# Nanobody mutations against a DUF2703 domain

The nanobody covered a patch of strands, a short helix and adjoining loops on a DUF2703 domain-containing protein from a Deltaproteobacteria bacterium. This surface mixed nonpolar side chains with exposed backbone and charged groups. All structures and binding outcomes here were computed, and none was checked by experiment.

Target: MRKILVEYLRLEKEGNTCSRCASSEDVVKRVVREFSEENPGVEIELKEIPLDEKRIGESNTLRINGKDIKEILKTGEEIKTLCVSGCDMIGGTMYCNSFVYKGKVVDSLPEEMLREALRLVIDKA

Starting nanobody: QVQLQESGGGLVQAGGSLRLSCAASGTTFSRNHFGWYRQAPGKERELVAGIDTGGSTGYADSVKSRFTISRDNAKNTVYLQMNSLKPEDTAVYYCAAQDLDYGGTLYWGQGTQVTVSS

Numbering runs sequentially along each chain rather than by an antibody scheme. Residues belong to the nanobody unless marked as the target's. Each trial was compared with the incumbent, the best design up to then.

## Trial 1: R to Y at position 31, Y to I at 59, Q to A at 98

R31 (CDR1) hydrogen-bonded to the backbone of target V105, and the backbone of Y59 (CDR2) to target D88. Q98 (CDR3) bonded to the backbone of target K80 and L82 and lay against target T81. The calculation strongly disfavored the set, and no reliable binding geometry emerged. Alanine cannot replace glutamine's side-chain hydrogen bonds, a plausible cost, though any of the mutations could have contributed.

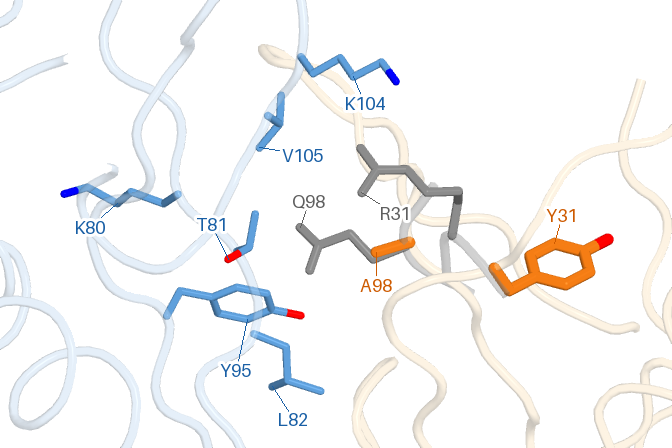
Q to A at 98 and R to Y at 31, overlaid on the earlier pose near target K80, L82 and V105, with old side chains gray, new ones orange and target residues blue. Each close-up shows one of several predicted models, with close polar atoms joined by dashes; the text counts only contacts that most of the models share.

## Trial 2: L to E at position 106

L106 in CDR3 only grazed target Y95. The mutation was predicted to be beneficial and became the incumbent. Glutamate rested against that tyrosine and hydrogen-bonded to it, probably gaining by giving the hydroxyl a partner that leucine could not.

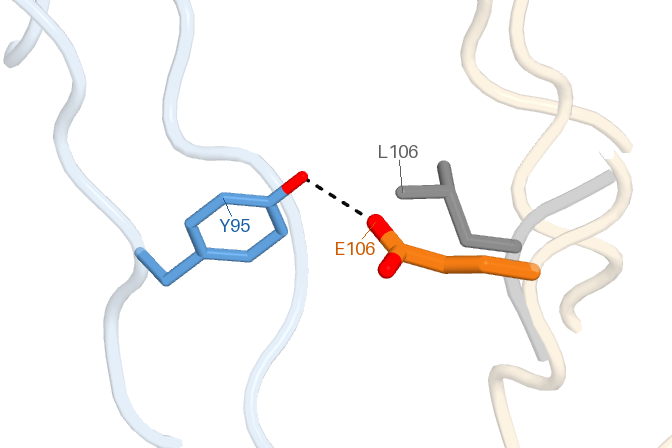
L to E at 106, beside target Y95.

## Trial 3: S to N at position 56

S56 in CDR2 made glancing contact with target V84. The change was predicted to be neutral, and serine stayed. Asparagine touched the valine just as lightly, apparently adding nothing.

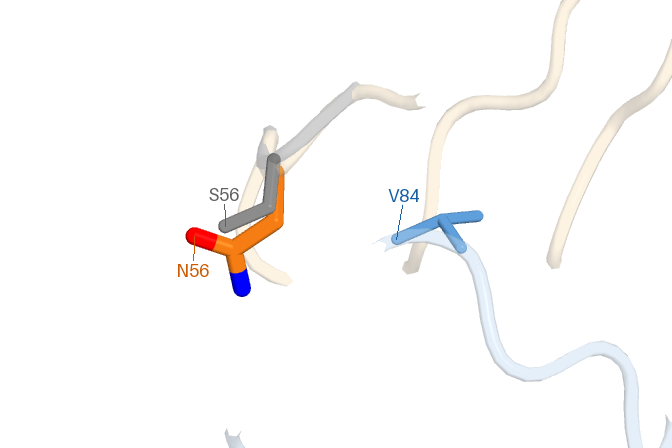
S to N at 56, beside target V84.

## Trial 4: F to L at position 34, S to D at 56, G to E at 58

F34 (CDR1) brushed target L82, S56 brushed target V84, and G58 (CDR2) skimmed target V84 and D88. Predicted affinity fell steeply, leaving no trustworthy pose. New carboxylates near target D88 may have been repelled, or position 58 may have lacked room for a side chain.

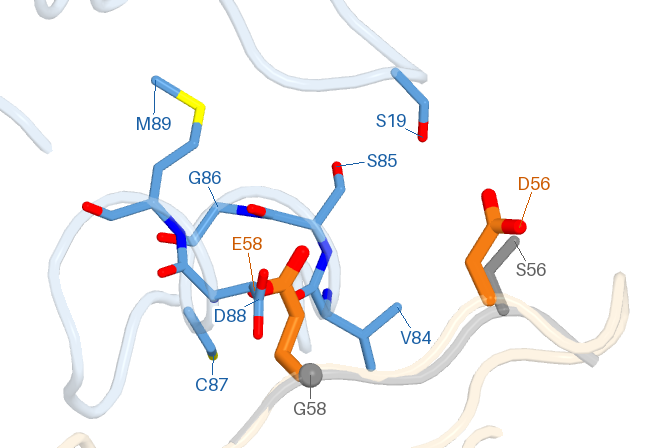
G to E at 58 and S to D at 56, overlaid on the earlier pose near target S19, V84 and D88.

## Trial 5: D to E at position 52, G to Y at 103, E to L at 106

D52 (CDR2) lay against target V84, G103 (CDR3) grazed target I79 and V105, and E106 bonded to target Y95. The combination was predicted to be deleterious. E52 reached the backbone of target V84 with a hydrogen bond, though near the like-charged target D107, and Y103 met target I79. These gains apparently did not offset losing the bond to target Y95 and framework contacts from L47, D61 and K64.

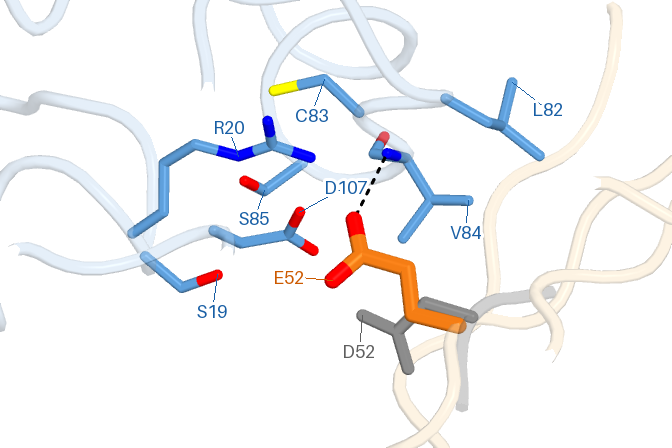
D to E at 52, with target R20, V84 and D107.

## Trial 6: R to Y at position 31, D to Y at 52, Y to P at 59

R31 and Y59 hydrogen-bonded to target V105 and D88 respectively, while D52 rested on target V84. The calculation heavily disfavored this variant and could not place it with confidence. Proline lacks a backbone NH and may have disturbed the strand at 59, while either new tyrosine may have fitted poorly.

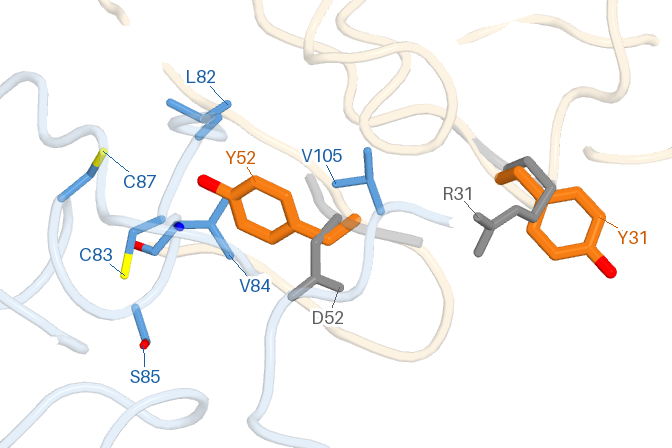
D to Y at 52 and R to Y at 31, overlaid on the earlier pose near target V84 and V105.

## Trial 7: S to G at position 56, E to L at 106

S56 lightly touched target V84, and E106 bonded to target Y95. Predicted affinity dropped sharply. Leucine gave up that bond, while glycine's contact resembled serine's. The contacts did not explain so large a fall; glycine may also have loosened CDR2.

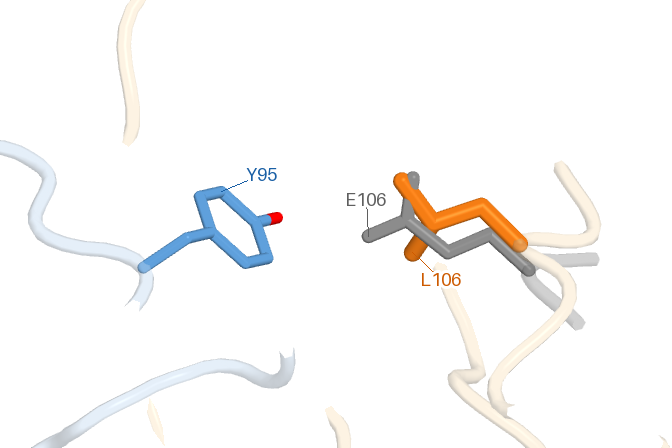
E to L at 106, beside target Y95.

## Trial 8: I to L at position 51, D to E at 52, G to M at 103

In CDR2, I51 grazed target V84 and D52 lay against it, while G103 skimmed target I79 and V105. The calculation favored the set, making it the incumbent.

L51 remained marginal, and E52 again bonded to the backbone of target V84. M103 nestled against target I79, V100 and V105, suggesting that a long, flexible side chain suited this nonpolar patch. H33 gained contact with target T81, L100 a backbone bond with target V105, and D101 a salt bridge with target K104, while L47 and D61 lost contacts. No single mutation could be credited.

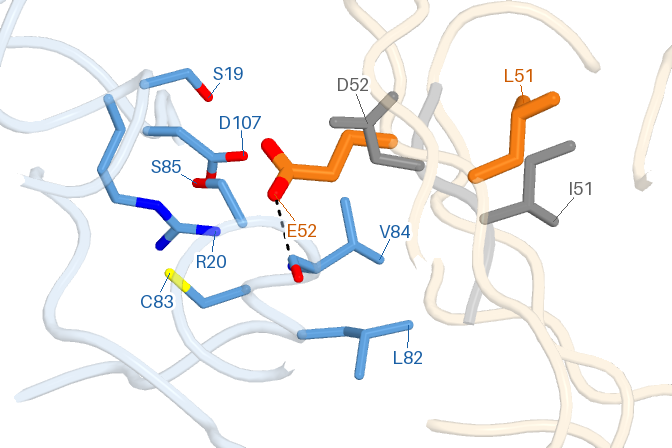
D to E at 52 and I to L at 51, with target R20, V84 and D107.

## Trial 9: D to S at position 101, E to A at 106

D101 in CDR3 paired with target K104, and E106 with target Y95. Replacing both was predicted to be strongly deleterious. Neither new residue kept a lasting contact, and L100 lost its backbone bond to target V105. The short side chains probably left CDR3 poorly anchored.

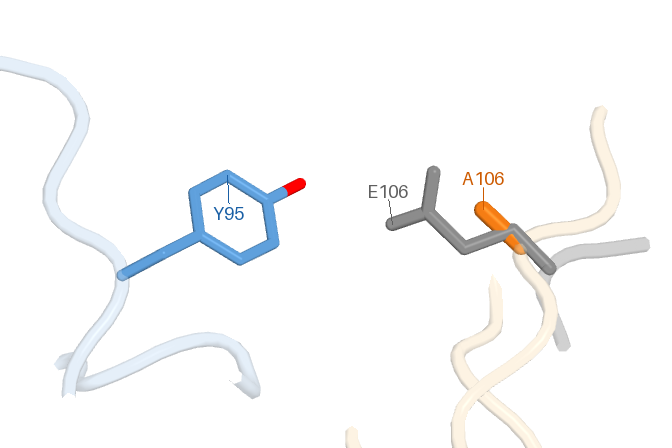
E to A at 106, beside target Y95.

## Trial 10: F to Y at position 34, M to I at 103

F34 brushed target L82, and M103 spanned target I79, V100 and V105. Predicted affinity fell. Y34 stayed peripheral, but I103 retained only target I79. The shorter, branched side chain likely covered the patch less well, though the added hydroxyl at 34 could also have mattered.

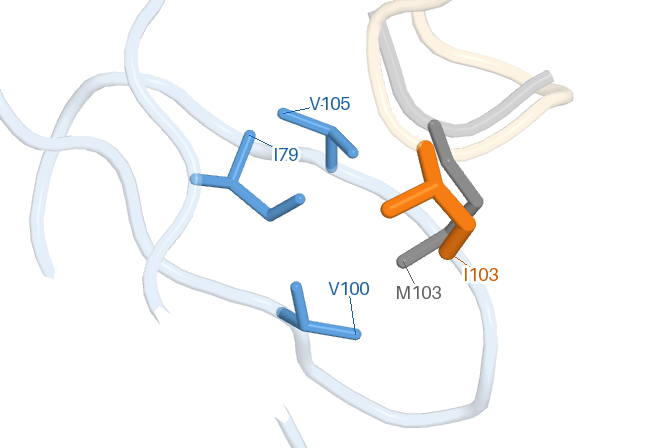
M to I at 103, with target I79, V100 and V105.

## Trial 11: R to E at position 31, L to F at 51, T to F at 57

R31 bonded to the backbone of target V105. L51 and T57 (CDR2) grazed target V84, and T57 also target D88. The variant was disfavored by the calculation. E31 made no persistent contact, consistent with a carboxylate's inability to donate a hydrogen bond, and both phenylalanines stayed marginal. L47 gained contacts, but L100, D101 and M103 each lost some, suggesting a shift away from CDR3.

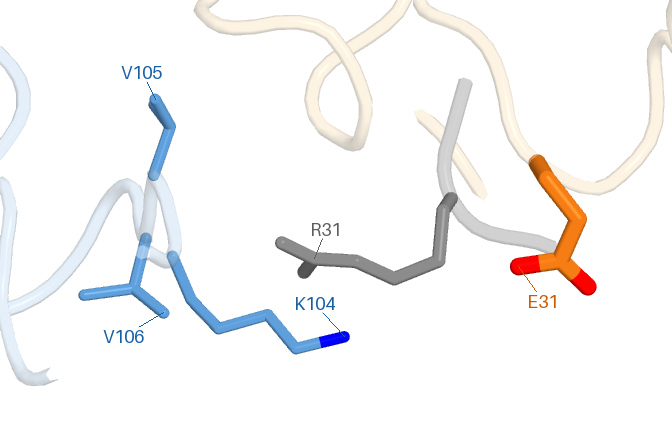
R to E at 31, with target K104, V105 and V106.

## Trial 12: S to H at position 56, G to L at 58, L to K at 100

In the incumbent, S56 hydrogen-bonded to target S19 and G58 skimmed target V84 and D88. L100 (CDR3) lay against target T81 and V105, sharing a backbone bond with the latter. A large fall in predicted affinity followed, with no dependable pose. Crowding in CDR2 or a charge at the largely nonpolar site of L100 could explain it.

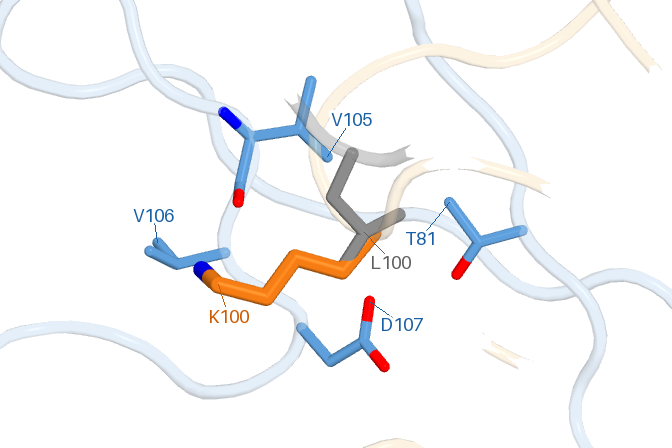
L to K at 100, overlaid on the earlier pose near target T81, V105 and D107.

## Trial 13: F to P at position 34, E to D at 52, L to E at 100

F34 grazed target L82, E52 bonded to the backbone of target V84, and L100 covered target T81 and V105. These mutations were predicted to be highly deleterious, and the binding mode became uncertain. Proline may have disrupted the fold, aspartate had less reach, and E100 may have been repelled by target D107.

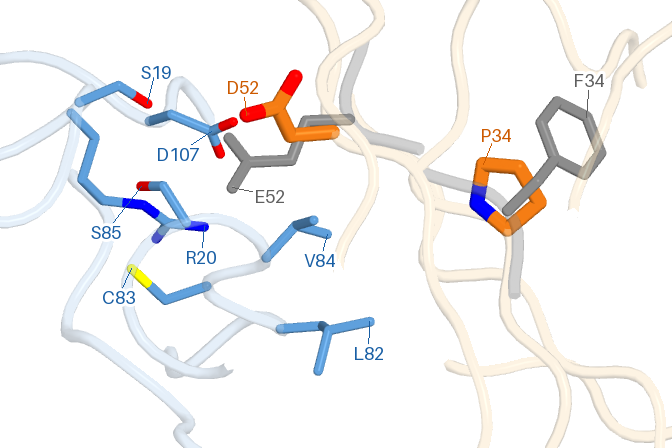
E to D at 52 and F to P at 34, with target L82, V84 and D107.

## Trial 14: G to D at position 54, Y to R at 102

Neither G54 (CDR2) nor Y102 (CDR3) held a lasting target contact. Predicted affinity rose, and the pair entered the incumbent. D54 hydrogen-bonded to target S19, a plausible source of the gain, although R102 could have acted without steady contact. The salt bridge from D101 and the backbone bond from L100 disappeared, so neither seemed essential.

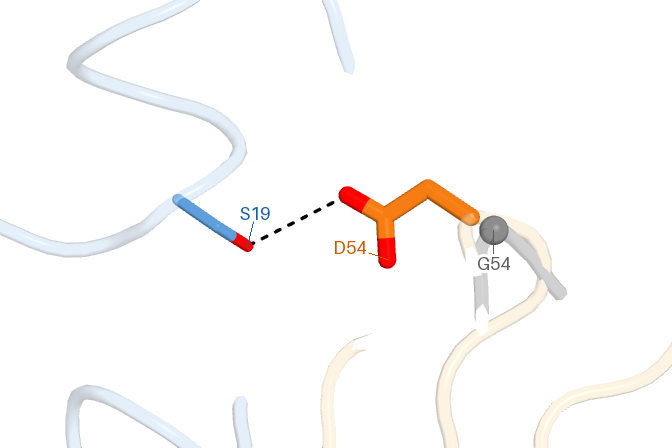
G to D at 54, beside target S19.

## Trial 15: E to N at position 52, L to P at 100, M to E at 103

E52 now formed a salt bridge with target R20 alongside its contacts with target V84. L100 rested on target T81 and V105, and M103 on target I79, V100 and V105. The calculation strongly disfavored the set and found no convincing pose. Likely costs included the lost charge at 52, a constrained CDR3 backbone and a carboxylate facing nonpolar residues.

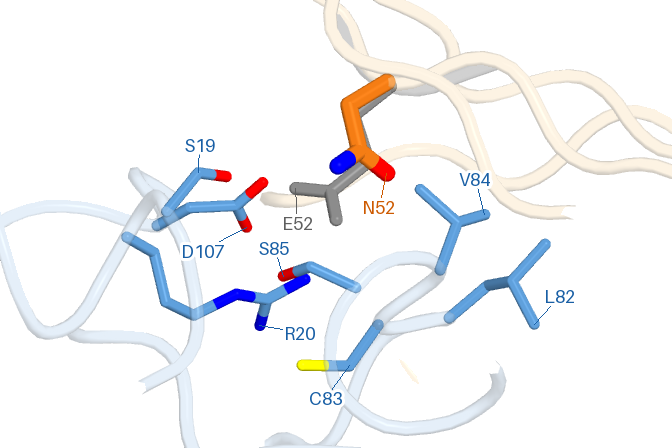
E to N at 52, overlaid on the earlier pose near target R20, V84 and D107.

## Trial 16: L to I at position 51, Y to F at 59

L51 grazed target V84, and the backbone of Y59 bonded to target D88. The pair was predicted to be neutral, so the incumbent stood. I51 remained marginal, F59 lost the bond and brushed target M89, and L47 gained contact with target T93. These small changes may have balanced out.

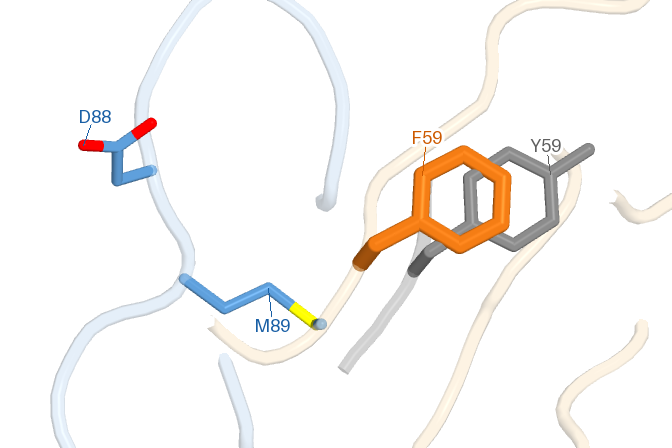
Y to F at 59, with target D88 and M89.

## The resulting design

The best design came from trial 14 and carried L51, E52, D54, R102, M103 and E106. Its predicted binding was far better than the starting nanobody's, with a confidently modelled interface.

Final nanobody: QVQLQESGGGLVQAGGSLRLSCAASGTTFSRNHFGWYRQAPGKERELVAGLETDGSTGYADSVKSRFTISRDNAKNTVYLQMNSLKPEDTAVYYCAAQDLDRMGTEYWGQGTQVTVSS

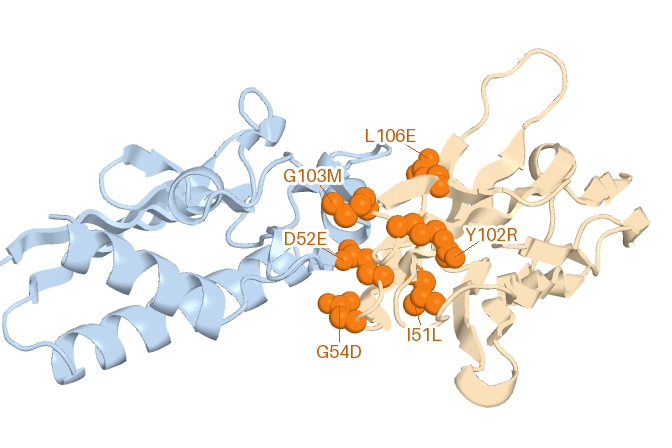
The final complex, with the target pale blue, the nanobody pale orange and side chains that differ from the start as orange spheres.

## What this target wants

The clearest preference in the predictions was glutamate at 106 facing target Y95, the only gain isolated by a single mutation. Evidence from combined mutations favored a long, flexible nonpolar residue at 103 across target I79, V100 and V105. It also favored glutamate at 52 reaching target R20 and V84, despite nearby target D107, and aspartate at 54 joining S56 at target S19.

The modelled interface further relied on backbone-binding R31 and Q98, nonpolar L100, and H33, which bonded to target T81 and D107 and lay against target L82. Conservative changes at 51 and 59 were tolerated together.

The predictions argued against removing the carboxylate at 106, replacing R31, putting charge at 100 or 103, enlarging G58, and placing proline at 34, 59 or 100. Each warning came from grouped mutations, so individual costs remained uncertain.